# An antibody Fv against glycine cleavage system H protein

The starting design is an antibody Fv that sits across a patch of strands and loops on glycine cleavage system H protein, reaching a helix at one edge. Every structure and outcome here reflects how a structure prediction model sees the interface, and none is a laboratory measurement.

Target: MLAPPRTHEHSGATMPSPSTCRYTDSHEWFLPEGDTVKVGITQFAANELTDITFVGMKPAGTAVSSGSSLGEVESVKTTSDIYSVLAGTIVEINAAAANDPSLLNSDPFGKGWLVKLKVSDTTALTRLMDSATYDAKHPVD

Starting design: VH: QITLKESGPTLVKPTQTLTLTCTFSGFSLSTDDETISWIRQPPGKALEWLASIDQYDVKLYNPSLKSRLTVTKDTSKNQVVLTMTNMDPVDTATYYCARSDEKGLGYWGQGTLVTVSS VL: DIQMTQSPSSLSTSVGDRVTITCRASQDISKKLAWYQQKPGKAPKLLIYDASNLYSGVASRFSGSGSGTDFTFTISSLQPEDVATYFCQQYMYGPWTFGQGTKLEIK

Computed backbone of the complex, before any changes:
């Protein structure tokens, strides 16, 4: 039997959090994409929650203040709010994640994204952690 | 009591710029998490969303009309203003402003009919 | 843009009858669908949000169901004051889009 490739089997678990994102201590990631900012949870957060069973984001068109909830995620362990450090408006929700919450466990930075925000000012992102700082504070495993 | 009312010209000529004002009461765009939207309805046709603005001055536009639309606010007067350039007879419609929250477009103005005719 | 297709385009029925109107989204919108009532010369009135939740102050004879792409709006027992046009609206993705409407009349 060939030894399983550790990097392949655990790529999401051992790979650094994407360098294109900014990170919070409450484990949200923020990715600027054109005139919107995509939001999700980190692999660390997904691992801490264990099996995620429900994703309920506020609807498109909802205004949110800085520090307000974008919605909630429920796991077999607990229910957690997903917070925005950015004030703005939700412009899109990920239907795939709502229909299959396990995407947050298996692909949190890709298919497991949660919402897209429209914001007037993204300068708050410069005060968030980069990936190296975040991963040092929150190692997976 | 939450109210919204649209005001502006009811007749414009082709190529002119339309300016509509939404004046509202019972809430504030300076302190409340609210979104004001502009929606139009051509006679006998479906509603069409045009633009929205929120308390953070985040502005959203229907991509098919974005080059013609500008939305601004004056929070001290409880007003939101829509400007639409290069009006054409196909833009004849009733124009509404509405307030939305997490449950949808719950509060609407009475609407104003704008006719575009030479 | 997500297209919302309503059926039927018009419907004529009797007081007391059950009325069913359908709405189909061109792609999955989960439960992010609202239903509105519009009477001639008036602004729309929100009846149902999140596919099935009754908006505050709306009569219990109105209901909605569905998820994904196929949605149903029901009036359990038609009343004379329910004569109106009914619209669905999706708010999963921008731009927000509305159905073409269903005109409801009494025979």
């Amino acid at each position: 039997m060939l030894a399983p490739p550790r990097t392949h089997e655990h790529s999401g678990a051992t790979m650094p959090s994407p360098s294109t994102c900014r990170y919070t201590d409450s484990h949200e990631w923020f990715l600027p994409e054109g005139d919107t900012v995509k939001v999700g949870i980190t692999q660390f957060a997904a691992n801490e929650l264990t099996d995620i069973t429900f994703v309920g984001m506020k609807p498109a068109g909802t205004a949110v203040s800085s520090g307000s909830s974008l919605g909630e995620v429920e796991s077999v362990k607990t229910t957690s709010d997903i917070y925005s450090v950015l004030a703005g408006t939700i412009v899109e929700i990920n239907a795939a994640a709502a229909n299959d919450p396990s995407l947050l466990n298996s692909d949190p930075f890709g298919k497991g994204w949660l919402v897209k925000l429209k914001v007037s000012d993204t300068t708050a992102l410069t005060r968030l952690m980069d990936s190296a700082t975040y991963d040092a504070k929150h190692p997976v495993d | 009591q939450i109210t919204l009312k649209e005001s502006g010209p009811t007749l414009v000529k082709p190529t002119q710029t339309l300016t509509l004002t939404c004046t509202f009461s019972g809430f504030s765009l300076s302190t409340d998490d609210e979104t004001i939207s502009w929606i139009r309805q051509p006679p006998g046709k479906a509603l069409e969303w045009l633009a929205s603005i929120d308390q953070y001055d985040v502005k959203l536009y229907n991509p098919s009309l974005k080059s013609r639309l500008t939305v601004t606010k004056d929070t001290s007067k409880n007003q939101v203003v829509l400007t639409m350039t290069n009006m054409d007879p196909v833009d004849t419609a009733t124009y509404y402003c509405a307030r939305s929250d997490e449950k949808g477009l719950g509060y609407w103005g009475q609407g104003t009919l704008v006719t575009v005719s030479s | 843009d997500i297209q919302m297709t309503q059926s039927p385009s018009s419907l004529s029925t009797s007081v007391g009858d059950r009325v069913t109107i359908t709405c189909r989204a061109s792609q999955d919108i989960s439960k992010k669908l609202a239903w509105y009532q519009q009477k001639p010369g008036k602004a729309p009135k929100l009846l149902i949000y999140d596919a099935s939740n009754l908006y505050s102050g709306v009569a219990s004879r109105f209901s909605g169901s569905g998820s994904g792409t196929d949605f149903t709006f029901t009036i359990s027992s038609l009343q004379p004051e329910d004569v109106a046009t009914y619209f669905c609206q999706q708010y999963m993705y921008g731009p927000w889009t509305f159905g073409q409407g269903t005109k409801l009349e009494i025979k």

Numbering is sequential along each chain and follows no antibody scheme. Binder residues are marked VH or VL, and unmarked residues belong to the target.

The target's P59, A60 and G61 lie at the centre, met by VL K32, VL Y91, VL W96, VH T35 and VH E102. CDR-L3 also runs alongside a target strand, with main-chain hydrogen bonds from VL M92 to I93 and from VL G94 to V91. On one flank, CDR-H2 covers V64, S65, A87, T89 and the stretch from K118 to S120. On the other, VL D28 hydrogen-bonds to N99 in the helix.

## The CDR3 loops at the centre of the site

The first variant is VL Y93→K, replacing a tyrosine that rests against E92 in the target strand. The calculation favors it by a wide margin, and it becomes the incumbent. The lysine also lies against E92. Elsewhere, VL W96 gains a hydrogen bond to the A60 backbone, while VH Y56 loses its bond to S120 and VH V58 its contact with V119. A flexible, positive side chain probably suits the acidic neighbour better than an aromatic ring does, although no salt bridge is seen.

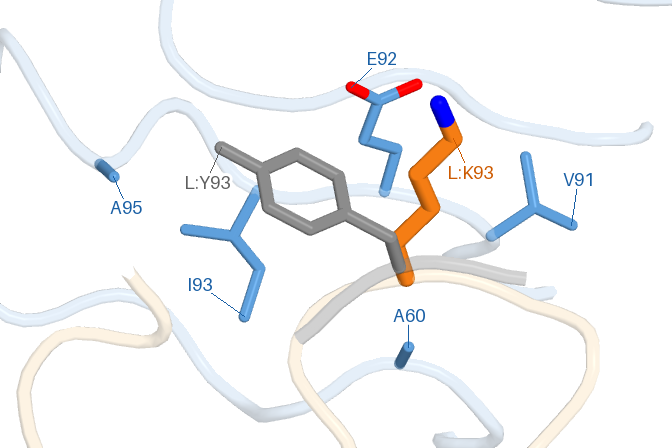
VL Y93→K near V91, E92 and I93, with the old side chain in gray, the new one in orange and target residues in blue. In every panel, a dashed line is a polar contact in that particular model; some don't hold up in repeat predictions, and the text doesn't count them.

VH S100→F puts a large ring in CDR-H3, where the serine only grazes G61. The modelled interface improves, and the mutation is carried forward. The phenylalanine lies across P59, G61 and T62, while VH E102 gives up its contact with P59. Proline and glycine offer a surface that a flat ring can approach closely, so the gain likely comes from covering an area the serine is too small to reach.

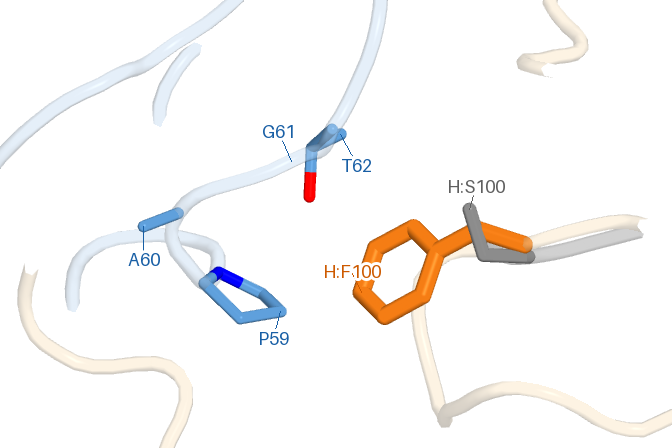
VH S100→F beside the target's P59, A60, G61 and T62.

In VL M92→N, the outgoing methionine touches I93 and A95, and its main chain pairs with that of I93. This mutation is predicted to be neutral, so the incumbent stays. Asparagine preserves the pairing and adds a hydrogen bond to the I93 backbone, while VL S30 picks up A95. The new contacts may roughly repay the lost nonpolar ones.

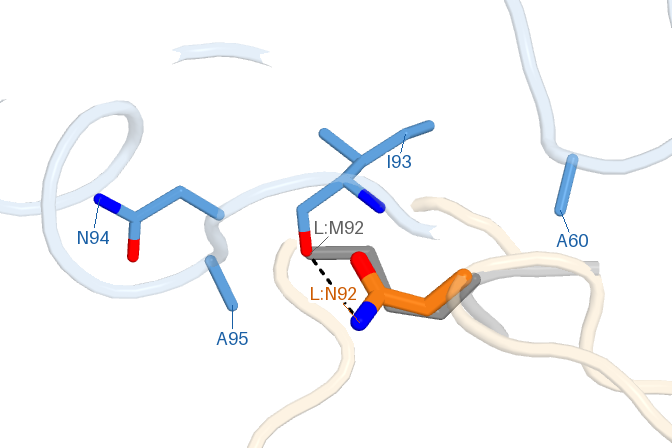
VL M92→N with the target's I93, N94 and A95.

VL G94→L adds a side chain where glycine offers only a main-chain hydrogen bond to V91. It is predicted to boost binding and joins VL K93 and VH F100 in the incumbent. The hydrogen bond survives, and the leucine now nestles against V91, which VH L60 ceases to touch. Presumably leucine gives this hydrophobic strand residue better cover, from a position already held close by the backbone.

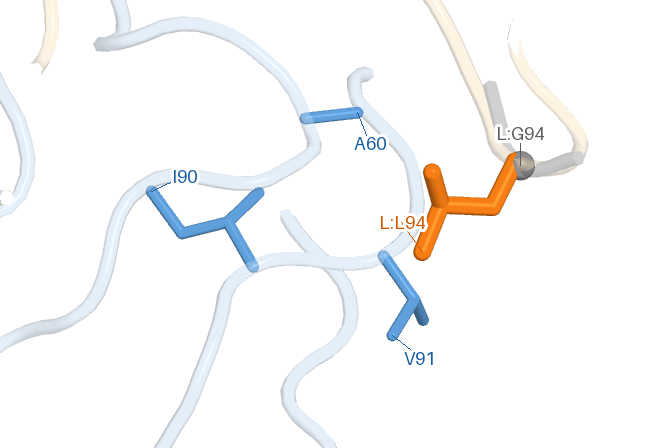
VL G94→L with the target's A60, I90 and V91.

## CDR-L1 and CDR-H1 on either side of the centre

VL K32→I replaces a lysine that hydrogen-bonds to the M57 backbone and lies along P59 and I93. The calculation has no real preference, and lysine is retained. Isoleucine keeps only the I93 contact. The lysine's other interactions may be worth little on balance, perhaps because fixing a long, charged side chain in place has its own cost.

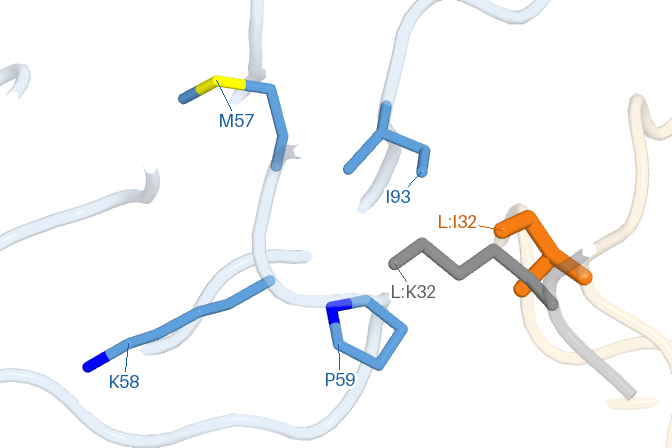
VL K32→I with the target's M57, K58, P59 and I93.

Across the site, VH E34→G removes a glutamate that only brushes A63. The modelled interface neither improves nor deteriorates, and the incumbent stands. Glycine is just as marginal to A63, and VH E102 picks up T62. The glutamate side chain seems to contribute little.

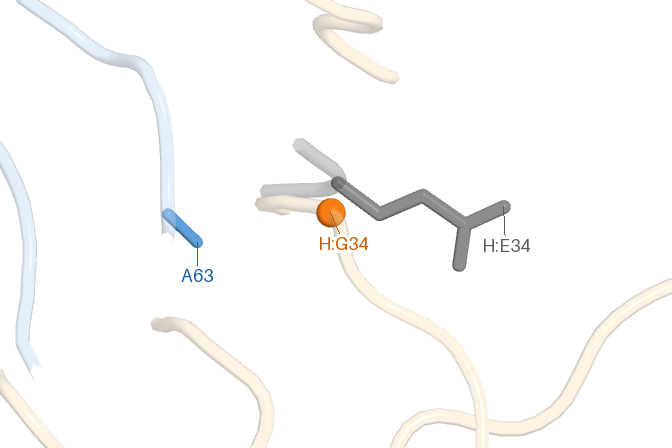
VH E34→G near the target's A63.

VH E34→Q keeps the size of that glutamate at the fringe of A63 but removes its charge. By the model, this variant is about as likely to bind as the incumbent, and it is set aside. Glutamine also scarcely reaches A63, which suggests that the target is insensitive to the charge here.

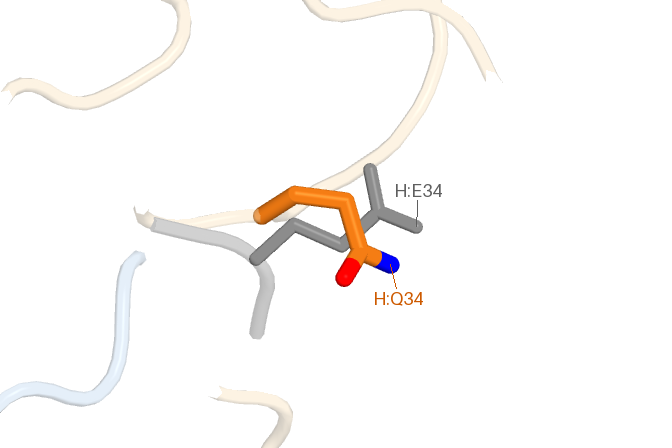
VH E34→Q, with no target residue close enough to be drawn.

VH D32→S shortens an aspartate that, in the incumbent, sits against S65 and hydrogen-bonds to its backbone, its side chain and S68. The predicted effect is neutral, and aspartate stays. Serine makes no lasting contact with the target, and VH T35 also loses its bond to G61. The contacts do not explain so little change, though exposed hydrogen bonds often earn little because water can replace them.

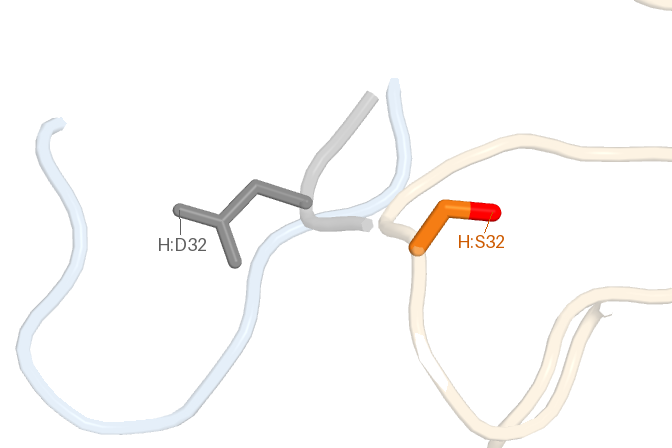
VH D32→S, with the old binder laid onto the new pose and no target residue near enough to draw.

## CDR-H3 and CDR-H2 against the target's loops

VH E102→N removes the charge from a glutamate that now lies against K58 and P59 and forms a salt bridge with K58. The variant is neither favored nor disfavored, so it is not adopted. Asparagine touches P59 alone. The salt bridge appears dispensable, as pairs between flexible surface side chains often are.

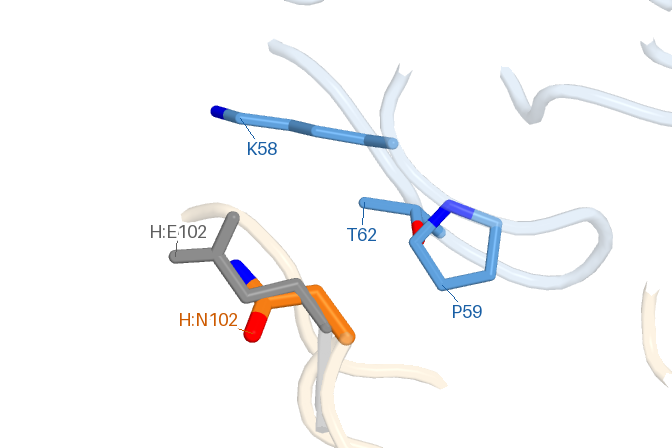
VH E102→N with the target's K58, P59 and T62.

VH Y56→F takes the hydroxyl off a ring that rests on S65 and A87. Predicted binding holds level, and the incumbent keeps its tyrosine. Phenylalanine maintains both contacts and also reaches V64, so whatever this position supplies probably comes from the ring.

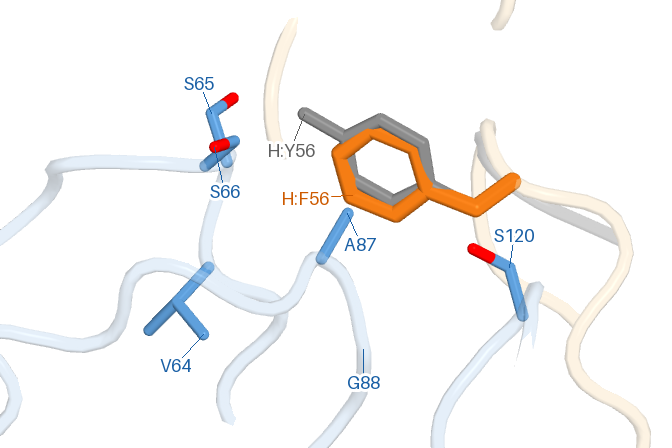
VH Y56→F among target residues including V64, S65 and A87.

VH E102→D keeps the negative charge but shortens the side chain that meets P59 and pairs with K58. The calculation treats it as equivalent, and glutamate remains. Aspartate only skims K58, P59 and T62, with no salt bridge. Together with the asparagine variant, this suggests that neither reach nor charge matters much here.

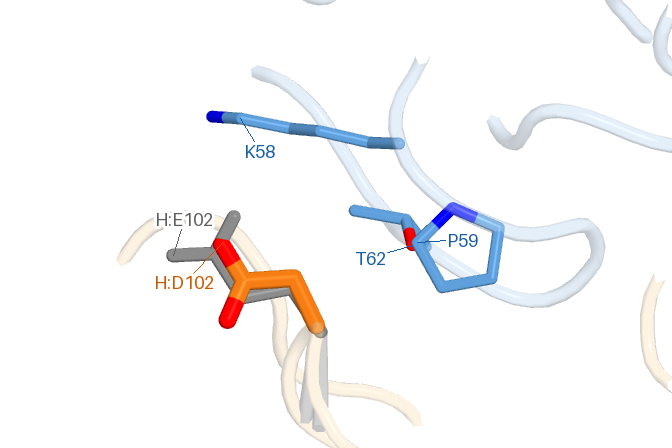
VH E102→D near the target's K58, P59 and T62.

## The VH flank, from S65 to S120

VH L60→M exchanges a leucine lying against T89 and K118 for an unbranched, more flexible side chain. The modelled interface is about as good as before, and the mutation is not kept. Methionine holds T89 and trades K118 for V91, while VH T35 takes over from VH D54 against A63. This looks like an exchange of comparable contacts.

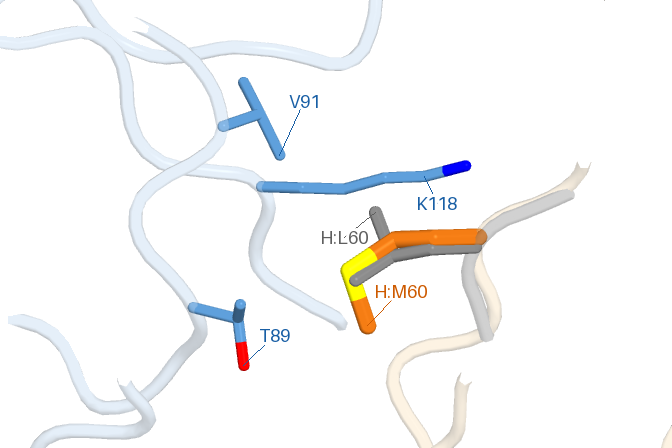
VH L60→M with the target's T89, V91 and K118.

VH D32→E lengthens the aspartate that bonds to S65 and S68. It is predicted neither to boost nor to diminish binding, leaving the incumbent in place. Glutamate finds no stable partner, but neighbouring VH D33 now touches V64 and hydrogen-bonds to S65. That may compensate, although serine is tolerated without such help, so the simpler reading is that the aspartate's bonds add little.

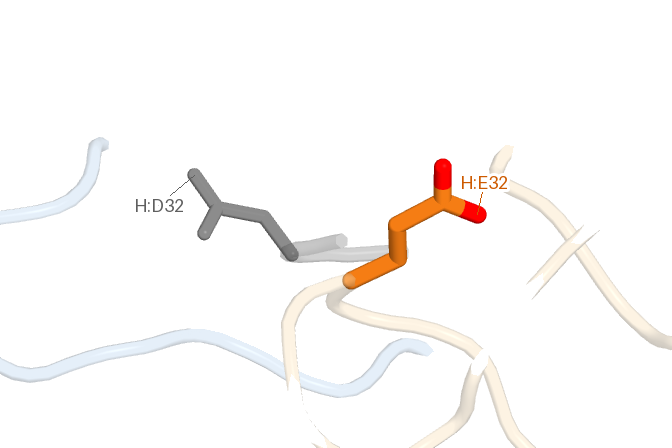
VH D32→E, with the old binder superposed on the new pose and no target residue within drawing range.

VH V58→T introduces a hydroxyl into a side chain of similar shape, where valine contacts K118, V119 and S120. The prediction is essentially unchanged, and valine stays. Threonine retains only K118, and the VH K59 backbone loses its hydrogen bond to that residue. This edge of the site apparently tolerates a looser fit.

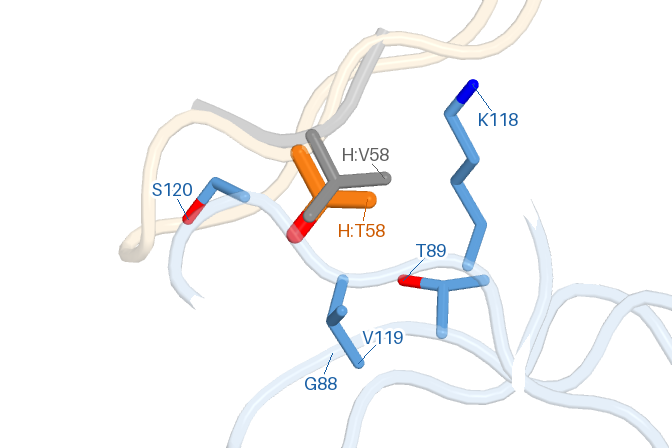
VH V58→T with target residues including K118, V119 and S120.

## CDR-L3 at I93 and CDR-H1 at A63 and S65

VL M92→T puts a short, branched residue in place of the methionine that touches I93 and A95. By the model, binding is no more or less likely, and methionine is kept. Threonine preserves the main-chain pairing and the contact with I93. VL S30 takes up A95, while VH D33 bonds to S65 and VH T35 meets A63. Methionine, asparagine and threonine all keep the backbone bond, which may matter more than the side chain.

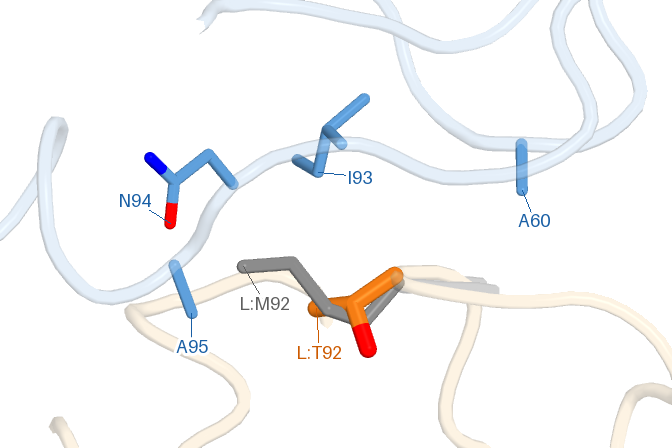
VL M92→T beside the target's I93, N94 and A95.

VH E34→V places a hydrophobic residue where glutamate hardly reaches A63. This too is predicted to be neutral and is not carried forward. Valine remains at the margin of A63, though VH D33 gains contact with V64 and a bond to S65. As with glycine and glutamine, the position probably lies too far out for its chemistry to count.

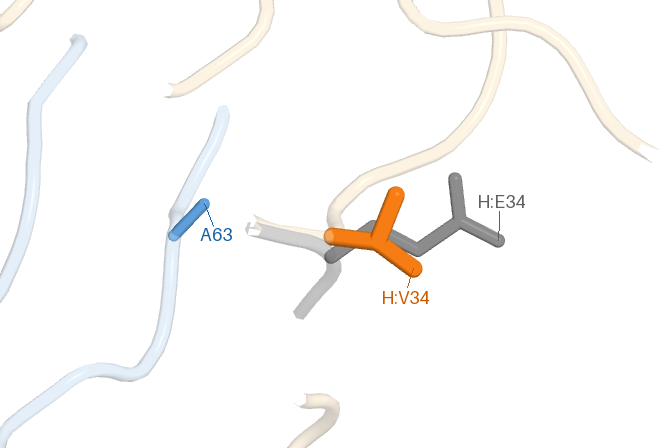
VH E34→V near the target's A63.

VH D32→T substitutes a branched, uncharged side chain for the aspartate bonded to S65 and S68. The calculation favors neither version, so the incumbent holds. Threonine has no persistent target contact, and VH D33 forms a hydrogen bond to S65. Serine, glutamate and threonine all shed the aspartate's contacts without evident cost, which argues that those contacts are optional.

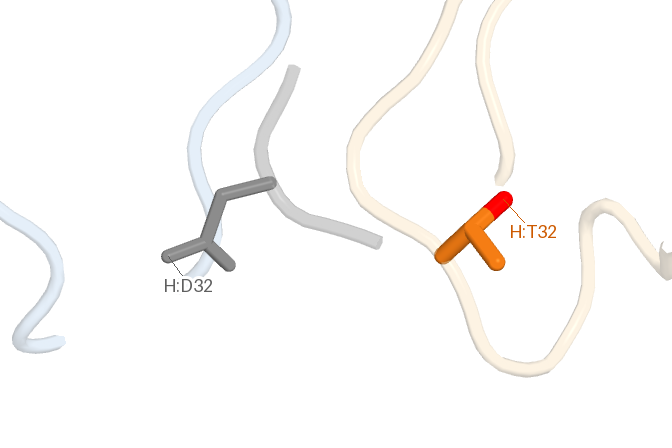
VH D32→T, with the old binder overlaid on the new pose and no target residue close enough to show.

## The interface as a whole

The best design is VL Y93→K / VH S100→F / VL G94→L. The calculation favors it strongly over the start, and its interface is predicted with confidence.

Final design: VH: QITLKESGPTLVKPTQTLTLTCTFSGFSLSTDDETISWIRQPPGKALEWLASIDQYDVKLYNPSLKSRLTVTKDTSKNQVVLTMTNMDPVDTATYYCARFDEKGLGYWGQGTLVTVSS VL: DIQMTQSPSSLSTSVGDRVTITCRASQDISKKLAWYQQKPGKAPKLLIYDASNLYSGVASRFSGSGSGTDFTFTISSLQPEDVATYFCQQYMKLPWTFGQGTKLEIK

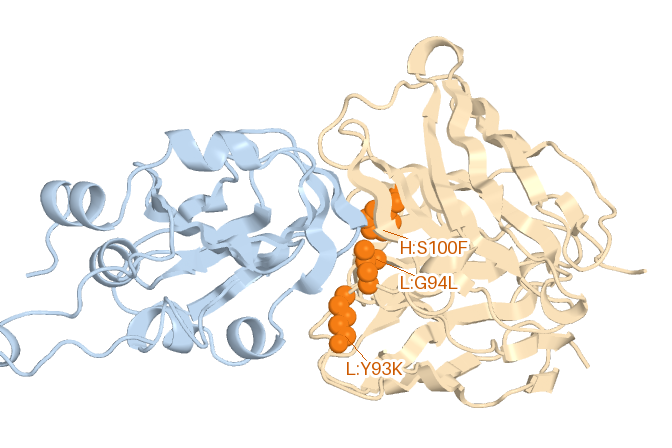
The whole final complex, with the target in pale blue, the binder in pale orange and the side chains that differ from the start as orange spheres.

The predictions favor a binder that closely covers P59 to T62 and the strand from V91 to I93. The preferred side chains are an aromatic ring at VH 100 over P59 and G61, a lysine at VL 93 beside E92, and an aliphatic group at VL 94 against V91. Each preference rests on a single substitution, so related residues remain untested. Around them, the main-chain bonds from VL 91, VL 92 and VL 94 and the rings of VL Y91 and VL W96 look worth preserving, though no variant removes them.

What to avoid, by these predictions, is tyrosine facing E92, or leaving VH 100 and VL 94 as small as serine and glycine. The substitutions tried at VH 32, 34, 56, 58, 60 and 102 and at VL 32 and 92 make little computed difference, even when hydrogen bonds or a salt bridge disappear. The model appears to reward nonpolar cover of the central patch and a complementary charge beside E92, with CDR-L3 held against the target's backbone.